Nanobody substitutions against a glutaredoxin-like protein

The target is a glutaredoxin-like protein from Eumetazoa; the sequence shown may be one domain of it.

Target sequence: MSNSVLFKRFINSILATKLEAKCHNGYVFGARQLCSRILPTLTMYTKEECSLCDDARLILEEYKHRYRFEEVYITDKGNEEWYMKYKYDIPVFHLNGTFLMKHRVDRNLLEERLTEYEKK

Starting nanobody, numbered sequentially along the chain: QVQLQESGGGLVQPGGSLRLSCAASGSTFSELLMGWYRQPPGKQREWVATISYDGETAYADSVKGRFAISRDNAKNTVYLQMNDLKPEDTAVYYCNAEDSPEESWGQGTQVTVSS

The predicted pose of the binder on its target:
């Protein structure tokens, strides 16, 4: 795996970490109970050298504070289940473990499902 | 929607063998991605094996070399041959059919490996 690919995975990991809210135990800036909501997990099934995956990451940046982002590289050892399922469909997205969309980000669907979760 | 029915589970001693079957009805079986999953007592369901429509297979590390998945498109049936069974293989085994994003599950068959 080239240094460019490893660097891109590293940058994507930093972005996913920064999308997680800094809201622990329900306190923010000393104010009581302003941050009690758990963010949903958005999982992207992806691989190296995937232009559709790169395009999706750019679009997803607009929503970065509304979910916890996780990537699963289907070509990595231990991910053979996902490789068999998704090798012709990447990128594939799950929200809290349930299939959401594939190939490209559907902005209307994503907005609808995030809004629905946030109203709970 | 594909309907799936597992059979072939039972009680077996360590080192023994079982063959699970999964009969599918309701559509184009030859185009489906078929798989086996299992849920051990008190644990989350876990992937065991997958077979594609063209016969490519993949297995979880814990079962490689002991389990073999196969399909018979003429009978709309997928099989799981389980050899050298161990107590940790004790679980409810589920058949799965994938036609993304659609997914179908059987009701499960119990496999118990005990002395």
């Amino acid at each position: 795996m080239s240094n460019s690919v490893l660097f891109k995975r590293f940058i994507n990991s930093i972005l996913a970490t920064k999308l997680e809210a800094k809201c622990h135990n329900g306190y923010v800036f000393g104010a009581r109970q302003l941050c009690s909501r758990i963010l949903p997990t958005l999982t992207m099934y992806t691989k190296e050298e995937c232009s559709l995956c790169d395009d999706a990451r750019l679009i997803l940046e607009e929503y970065k504070h509304r979910y916890r982002f996780e990537e699963v590289y289907i070509t990595d050892k231990g991910n053979e289940e996902w490789y068999m399922k998704y090798k012709y469909d990447i990128p594939v997205f799950h929200l809290n473990g349930t299939f959401l969309m594939k190939h490209r980000v559907d902005r209307n669907l994503l907005e609808e499902r995030l809004t629905e979760y946030e109203k709970k | 929607q594909v309907q799936l029915q597992e059979s072939g589970g039972g009680l077996v001693q360590p080192g023994g063998s079982l063959r699970l079957s999964c009969a599918a009805s309701g559509s184009t079986f030859s185009e489906l991605l078929m798989g086996w999953y299992r849920q051990p007592p008190g644990k989350q369901r876990e992937w065991v094996a997958t077979i594609s429509y063209d016969g490519e297979t993949a297995y979880a590390d814990s079962v490689k070399g002991r389990f073999a998945i196969s399909r018979d498109n003429a009978k709309n049936t997928v099989y799981l041959q389980m050899n050298d069974l161990k107590p940790e293989d004790t679980a409810v085994y589920y058949c799965n059919a994938e036609d993304s994003p659609e997914e179908s599950w059987g009701q499960g068959t119990q496999v118990t490996v005990s002395s």

All structures and all effects on binding described here come from computational prediction; none has been measured at the bench.

1. Candidate 1 carries Ser52 to Val, Tyr53 to Glu and Thr57 to Ile, all in CDR2, and its predicted affinity is far lower than that of the reference, here the starting design. In the reference, Ser52 and Thr57 make only light contact with Met84 of the target, and Tyr53 makes similarly light contact with target Tyr88. The model cannot place the new binder with confidence, so the fate of these contacts is unknown. They offer no clear reason for so large a drop, and the three substitutions cannot be told apart. The starting design remains the reference.

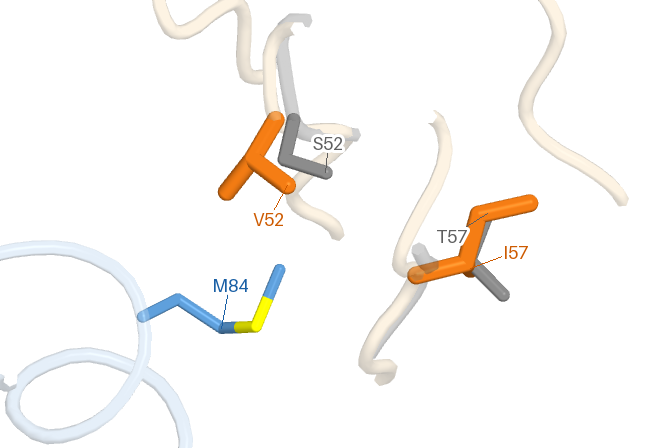
Ser52 to Val and Thr57 to Ile laid onto the earlier design's pose, with the old side chains in gray, the new ones in orange and target Met84 in blue. The close-ups each come from a single predicted structure, whose polar contacts are dashed; some don't hold up in repeat predictions, and the text doesn't count them.

2. Candidate 2 combines Leu33 to Phe in CDR1 with Thr57 to Pro in CDR2. It ranks far lower in silico. Leu33 of the reference lies against target Lys85, while Thr57 only grazes target Met84. No reliable placement is predicted for either new residue. Phe is bulkier than Leu and Pro is more rigid than Thr, so either might disturb the fit, but this is only an inference and the pair is not separated. Neither substitution is kept.

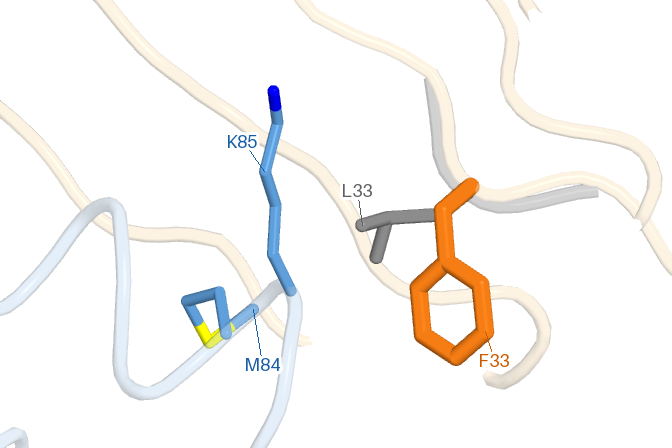
Leu33 to Phe laid onto the earlier design's pose, with target Met84 and Lys85.

3. Candidate 3 changes Tyr53 to Lys in CDR2 and Ser100 to Leu in CDR3, and it outperforms the reference in silico. Before the change, Tyr53 has a slight contact with target Tyr88, and Ser100 has slight contacts with target Asp89 and Lys102. Afterwards Lys53 has no steady partner, whereas Leu100 nestles against target Tyr86, Asp89 and Phe99. A likely reason is that a larger, apolar side chain suits the two aromatic residues better than a small polar one, although the gain belongs to the pair as tested. Both substitutions carry forward into the new reference.

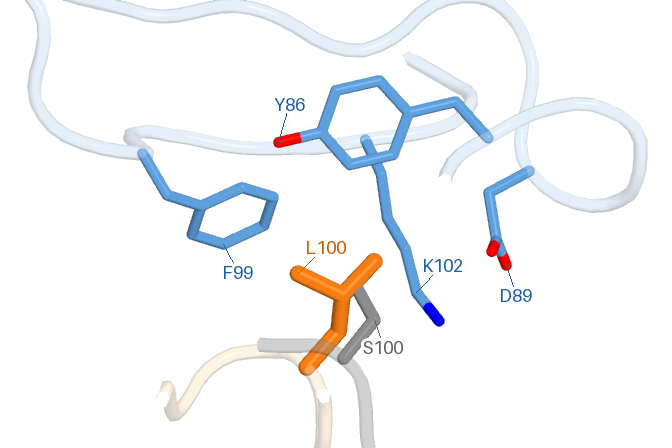
Ser100 to Leu, with target Tyr86, Asp89, Phe99 and Lys102.

4. Candidate 4 introduces Leu33 to Tyr in CDR1 and Ala58 to Phe in CDR2; the predicted effect is strongly negative. In the reference, Leu33 rests on target Lys85 and the small Ala58 sits against target Met84. The model finds no dependable position for the new side chains. Both are much larger than the ones they replace, which suggests crowding, though which one matters more is not resolved. The reference stays as it is.

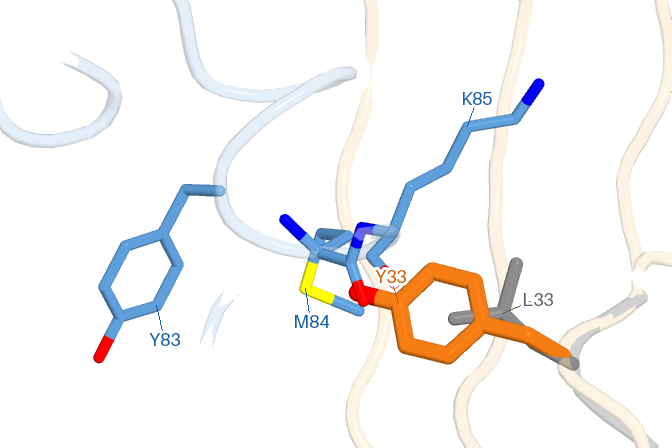
Leu33 to Tyr laid onto the earlier design's pose, with target Tyr83, Met84 and Lys85.

5. Candidate 5 pairs Leu33 to Phe in CDR1 with Thr50 to Arg in CDR2, and predicted affinity is far lower. The reference uses Leu33 against target Lys85 and Thr50 against target Met84. With the substitutions in place, the predicted interface is too uncertain to read. Arg50 brings a positive charge into a region that already holds target Lys85, so repulsion is a plausible contributor, but Phe33 changes at the same time. Both substitutions are dropped.

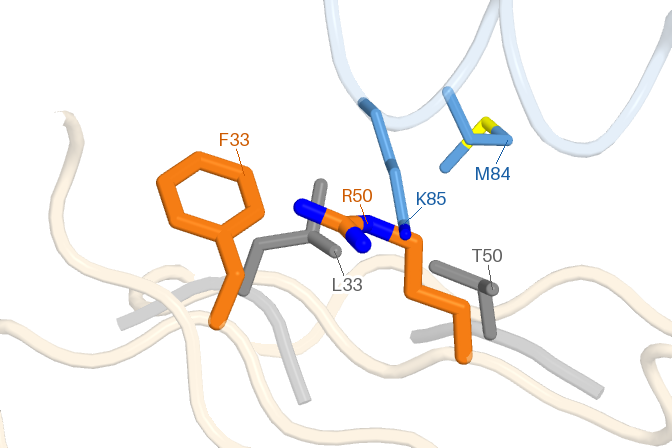
Thr50 to Arg and Leu33 to Phe, with target Met84 and Lys85.

6. Candidate 6 has Leu33 to Asp in CDR1, with Ser52 to Val and Glu56 to Asp in CDR2. In silico it underperforms the reference by a wide margin. Asp33 keeps only a faint contact with target Lys85, while Val52 settles more firmly on target Met84. Asp56 retains the salt bridge to target Lys87 but no longer reaches Met84, and the unchanged Thr50 also loses its contact with that Met. The shorter acid at position 56 and the loss of apolar Leu33 may both weaken the packing; their shares are unknown. The reference is unchanged.

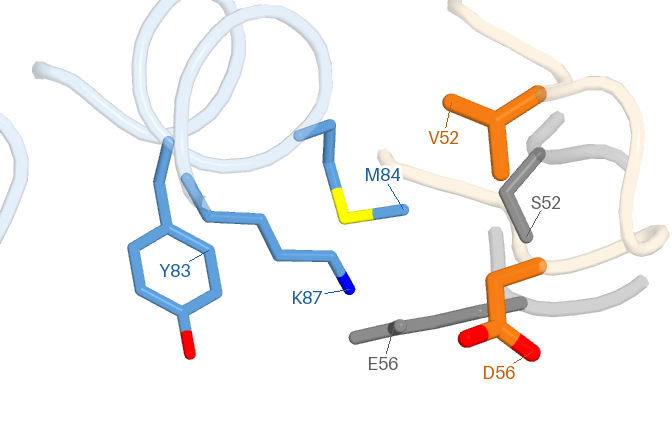
Glu56 to Asp and Ser52 to Val, with target Tyr83, Met84 and Lys87.

7. Candidate 7 carries Ser52 to Ala in CDR2 and Glu98 to Phe in CDR3, and it ranks higher than the reference in the predictions. Ala52 touches target Met84 as lightly as Ser52 does. At position 98, a salt bridge to target Lys85 gives way to packing against Lys85 and Tyr86. The probable benefit is that an aromatic side chain can use both the Tyr ring and the aliphatic part of the Lys, though Ala52 is not tested separately. Both substitutions join the reference.

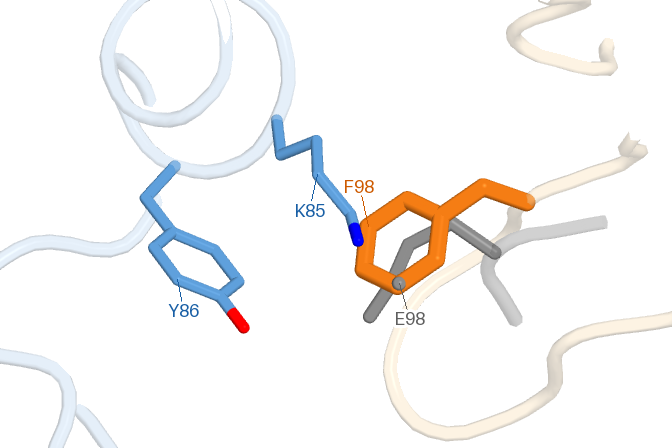
Glu98 to Phe, with target Lys85 and Tyr86.

8. Candidate 8 makes two CDR3 substitutions, Phe98 to Asp and Leu100 to Ile; the predicted effect is negative. Asp98 forms a salt bridge with target Lys85 but gives up the contact with target Tyr86. Ile100 touches the same three target residues as Leu100 does: Tyr86, Asp89 and Phe99. The contact change therefore points to position 98, where charge pairing seems not to make up for lost aromatic packing, although a subtler cost of Ile cannot be excluded. Phe98 and Leu100 stay.

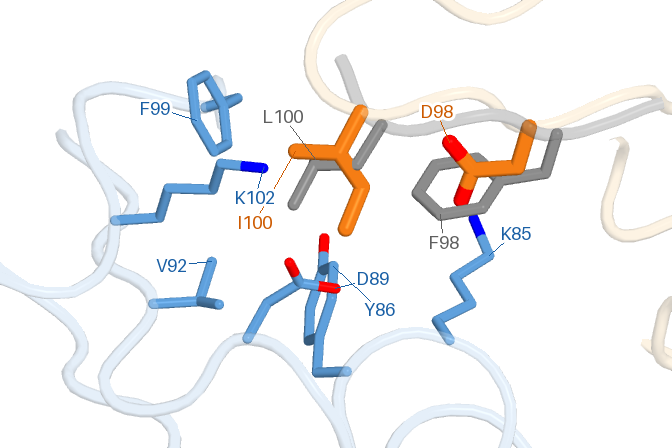
Leu100 to Ile and Phe98 to Asp, with target Lys85, Tyr86, Asp89, Val92, Phe99 and Lys102.

9. Candidate 9 combines Ala58 to Trp in CDR2 with Phe98 to Tyr in CDR3. Its predicted affinity is far lower than the reference's. Ala58 normally sits on target Met84, and Phe98 on target Lys85 and Tyr86. Neither replacement receives a trustworthy placement. Trp is far larger than Ala and may not fit at position 58, whereas Tyr differs from Phe only by a hydroxyl group; even so, the candidate does not isolate the cause. The reference does not change.

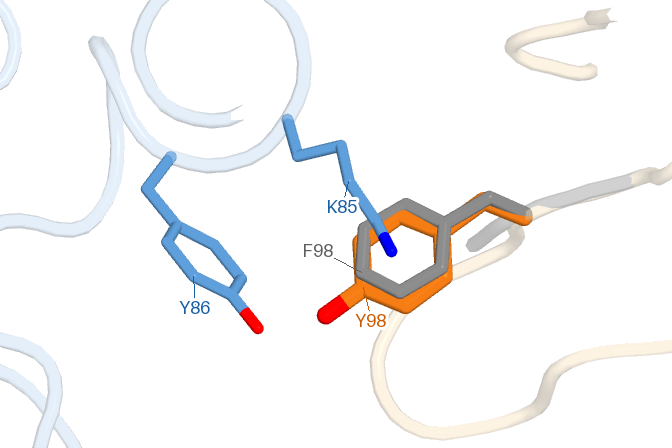
Phe98 to Tyr laid onto the earlier design's pose, with target Lys85 and Tyr86.

10. Candidate 10 tests Glu56 to Met in CDR2 together with Leu100 to Tyr in CDR3, and ranks far lower in silico. Met56 still packs on target Met84 but cannot keep the salt bridge to target Lys87. Tyr100 holds the contacts of Leu100 and adds target Val92 and Lys102, yet the binder's predicted pose shifts. More contacts at position 100 thus do not rescue the candidate, and losing a charge partner for Lys87 is one likely cost. Neither substitution is adopted.

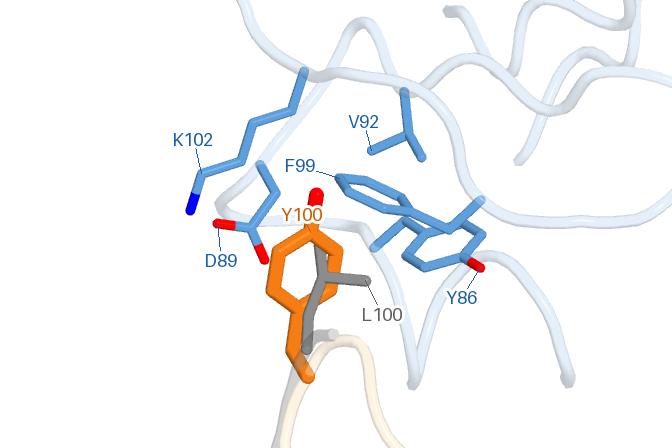
Leu100 to Tyr, with target Tyr86, Asp89, Val92, Phe99 and Lys102.

11. Candidate 11 changes Leu33 to Met in CDR1, and Thr50 to Lys and Glu56 to Leu in CDR2; the predicted effect is strongly negative. Leu33 in the current reference contacts target Met84 and Lys85, and Met33 keeps only the first. Lys50 lies against both of those target residues, while Leu56 packs on Met84 without the salt bridge to Lys87. The binder has gained a positive charge beside one target Lys and lost a negative charge beside another, a plausible electrostatic penalty. All three positions revert to the reference.

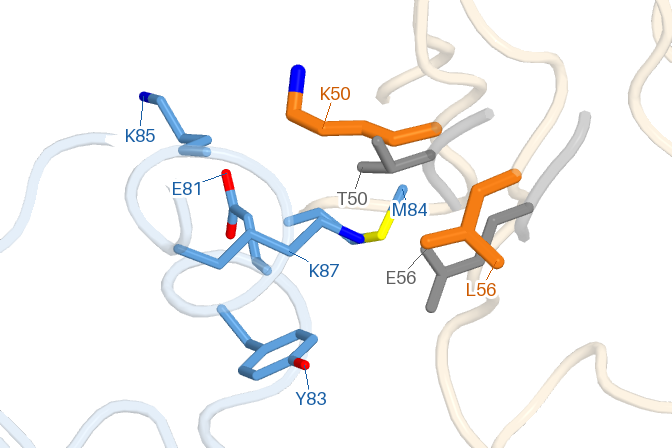
Glu56 to Leu and Thr50 to Lys, with target Glu81, Tyr83, Met84, Lys85 and Lys87.

12. Candidate 12 carries Leu33 to Phe in CDR1 and Ala58 to Asp in CDR2, and it underperforms the reference heavily in silico. Phe33 leaves target Met84 and Lys85 and packs on target Glu80 instead. Asp58 exchanges its contact with Met84 for a salt bridge to Lys85. The whole predicted pose differs, so these contacts belong to another arrangement and cannot be compared one for one. A charged residue where a small apolar one had faced Met84 may contribute. The reference is retained.

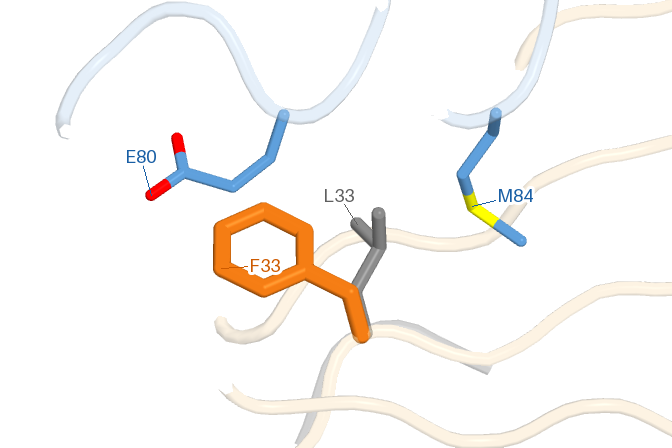
Leu33 to Phe, with the old binder laid onto the new pose, and target Glu80 and Met84.

13. Candidate 13 joins Ala58 to Tyr in CDR2 with Leu100 to Asn in CDR3, and predicted affinity is far lower. Tyr58 keeps target Met84 and adds target Glu80. Asn100 still packs on target Tyr86 and gains a hydrogen bond to Asp89, but it loses Phe99. Replacing an apolar side chain with a polar one beside these aromatic residues probably costs more than the hydrogen bond returns, though the bulk of Tyr58 may also count. Ala58 and Leu100 remain.

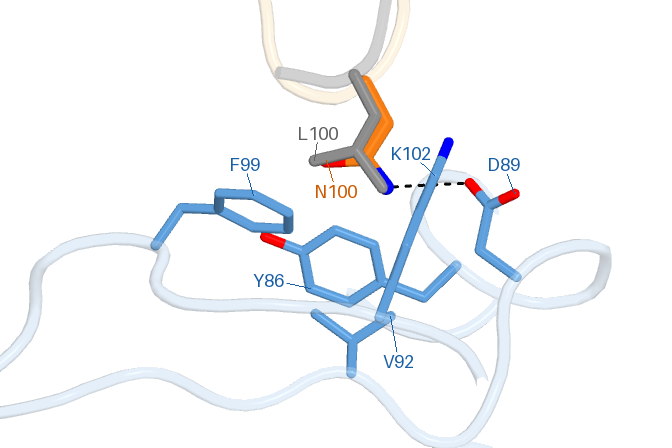
Leu100 to Asn, with target Tyr86, Asp89, Val92, Phe99 and Lys102.

14. Candidate 14 has Leu33 to Thr in CDR1, Thr50 to Leu in CDR2 and Asp99 to Arg in CDR3. It ranks higher than the reference in silico. Thr33 keeps only light contacts, with target Met84 and Tyr88, and position 99 has no steady target contact before or after. Leu50, by contrast, extends the old contact with Met84 to target Glu81 and Lys85. Nearby, Ala52 and Lys53 now pack on target Tyr88, and Asp54 forms a salt bridge with Lys87. The larger apolar residue at position 50 is a likely contributor, but the three substitutions are not separated. All of them enter the reference.

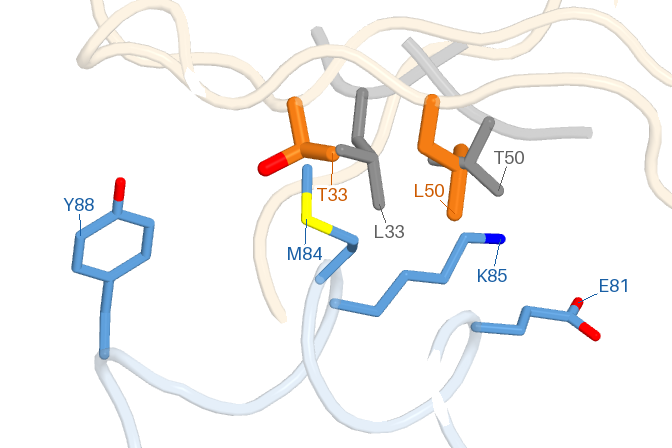
Thr50 to Leu and Leu33 to Thr, with target Glu81, Met84, Lys85 and Tyr88.

15. Candidate 15 changes Lys53 to Asp in CDR2 and Phe98 to Met in CDR3; predicted affinity is lower. Asp53 replaces packing on target Tyr88 with a hydrogen bond to it. Met98 stays on target Lys85 but loses Tyr86. Elsewhere, Ala52 lets go of Tyr88, Asp54 loses its salt bridge to Lys87, and Asn96 loses its hydrogen bond to Lys85. Met lacks the aromatic ring of Phe, which may explain the weaker hold on Tyr86, but the wider losses cannot be assigned to either substitution. The reference keeps Lys53 and Phe98.

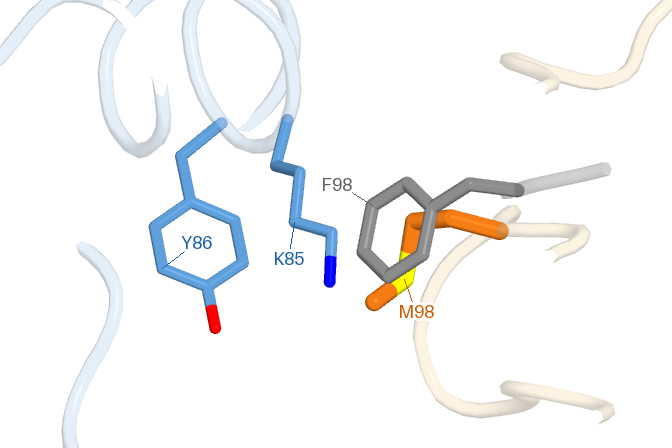
Phe98 to Met, with target Lys85 and Tyr86.

16. Candidate 16 makes two changes to Val, from Ala58 in CDR2 and from Leu100 in CDR3, and the predicted effect is neutral. Val58 adds target Glu80 to the existing contact with Met84. Val100 keeps target Tyr86, Asp89, Phe99 and Lys102 but gives up Val92. The side chain of Thr33 gains a hydrogen bond to the backbone of Met84, while Leu50 loses its packing on Lys85 and Asn96 its hydrogen bond to the same Lys. Modest changes in size that preserve apolar character seem to be tolerated, at least together. With no gain, the reference stands.

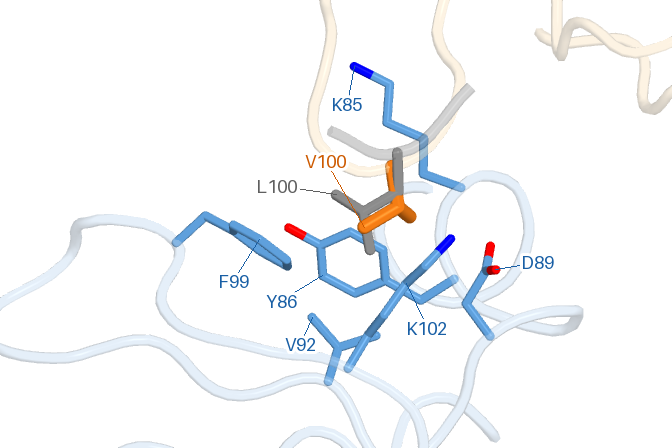
Leu100 to Val, with target Lys85, Tyr86, Asp89, Val92, Phe99 and Lys102.

17. Candidate 17 substitutes Leu50 to Thr in CDR2, and Phe98 to Asn and Leu100 to Ser in CDR3. The outcome is a far lower predicted rank. Thr50 retains only target Met84, and Asn98 only target Lys85. Ser100 gives up the packing of Leu100, leaving a hydrogen bond from its backbone to target Lys102. Hydrogen bonds from Tyr37 and Asn96 to Lys85 also vanish, as does the contact of Ala52 with Tyr88. Three apolar side chains become smaller polar ones, so a broad loss of packing is the likely reason. None is carried forward.

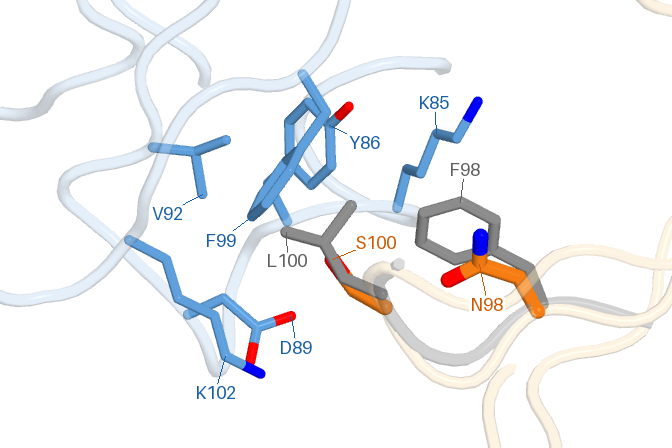
Leu100 to Ser and Phe98 to Asn, with target Lys85, Tyr86, Asp89, Val92, Phe99 and Lys102.

18. Candidate 18 pairs Phe98 to Gly with Leu100 to Tyr, both in CDR3, and the predicted effect is strongly negative. Gly98 has hardly any contact with target Lys85 and none with Tyr86. Tyr100 holds Tyr86 and Phe99 but drops Asp89, Val92 and Lys102. Tyr37 loses its hydrogen bond to Lys85, Ala52 its packing on Tyr88, and Asp54 its hydrogen bond to Tyr88. Gly has no side chain to replace the Phe ring, a plain inference for part of the loss; the share due to Tyr100 is unresolved. The reference stays in place.

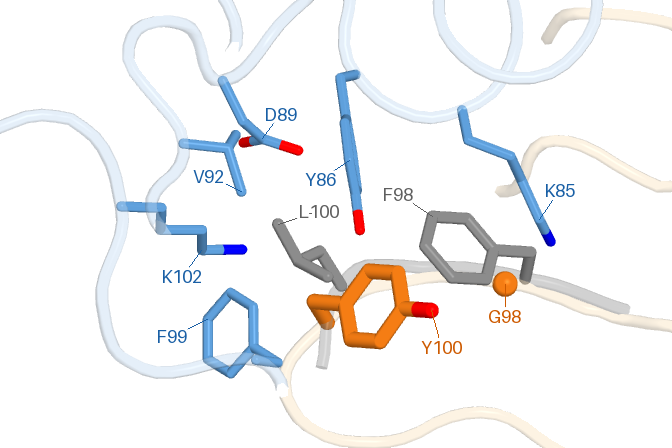
Leu100 to Tyr and Phe98 to Gly, with target Lys85, Tyr86, Asp89, Val92, Phe99 and Lys102.

The best design overall is candidate 14, which combines the substitutions kept from candidates 3, 7 and 14 and ranks far higher than the starting design in silico.

Best design: QVQLQESGGGLVQPGGSLRLSCAASGSTFSELTMGWYRQPPGKQREWVALIAKDGETAYADSVKGRFAISRDNAKNTVYLQMNDLKPEDTAVYYCNAFRLPEESWGQGTQVTVSS

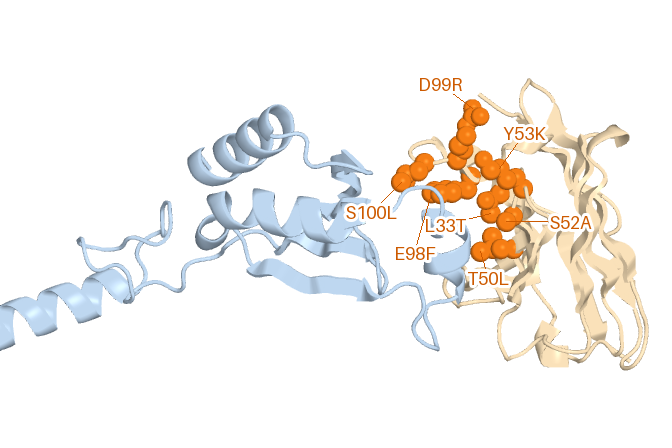
The whole final complex, with the target in pale blue, the binder in pale orange and the side chains that differ from the start as orange spheres.

What this target wants from a binder, as far as the predictions go, is apolar packing framed by well-placed charges. In CDR3, they favor Phe at position 98, against target Lys85 and Tyr86, and Leu at position 100, in the patch formed by Tyr86, Asp89, Val92, Phe99 and Lys102. Val100 appears acceptable alongside Val58. Polar or very small residues at these two positions are best avoided, and Tyr100 appears only in candidates that fare badly, always with another change.

In CDR2, the predictions favor Leu at position 50, over target Glu81, Met84 and Lys85, and disfavor the candidates with Lys or Arg there. Glu56 is worth keeping because it both packs on Met84 and pairs with Lys87; candidates with Asp, Met or Leu in its place all rank far lower, though never with that change alone. Position 58 calls for a small apolar residue: Ala serves well and Val is tolerated, while candidates with an aromatic residue or Asp do poorly. Ala52 and Lys53 belong to the best design, but their separate value is untested.

At position 33, Thr is compatible with the best design, whereas Phe, Tyr, Asp and Met occur only in candidates that fall far behind. Arg99 has no steady contact to explain a benefit. The unchanged residues matter to the picture as well: Tyr37 and Trp47 sit at Glu81 and its surroundings, Pro101 packs on Phe99, and Glu103 offers Lys85 a salt bridge. Since every candidate changes at least two residues, testing these substitutions singly is the natural way to firm up the lessons.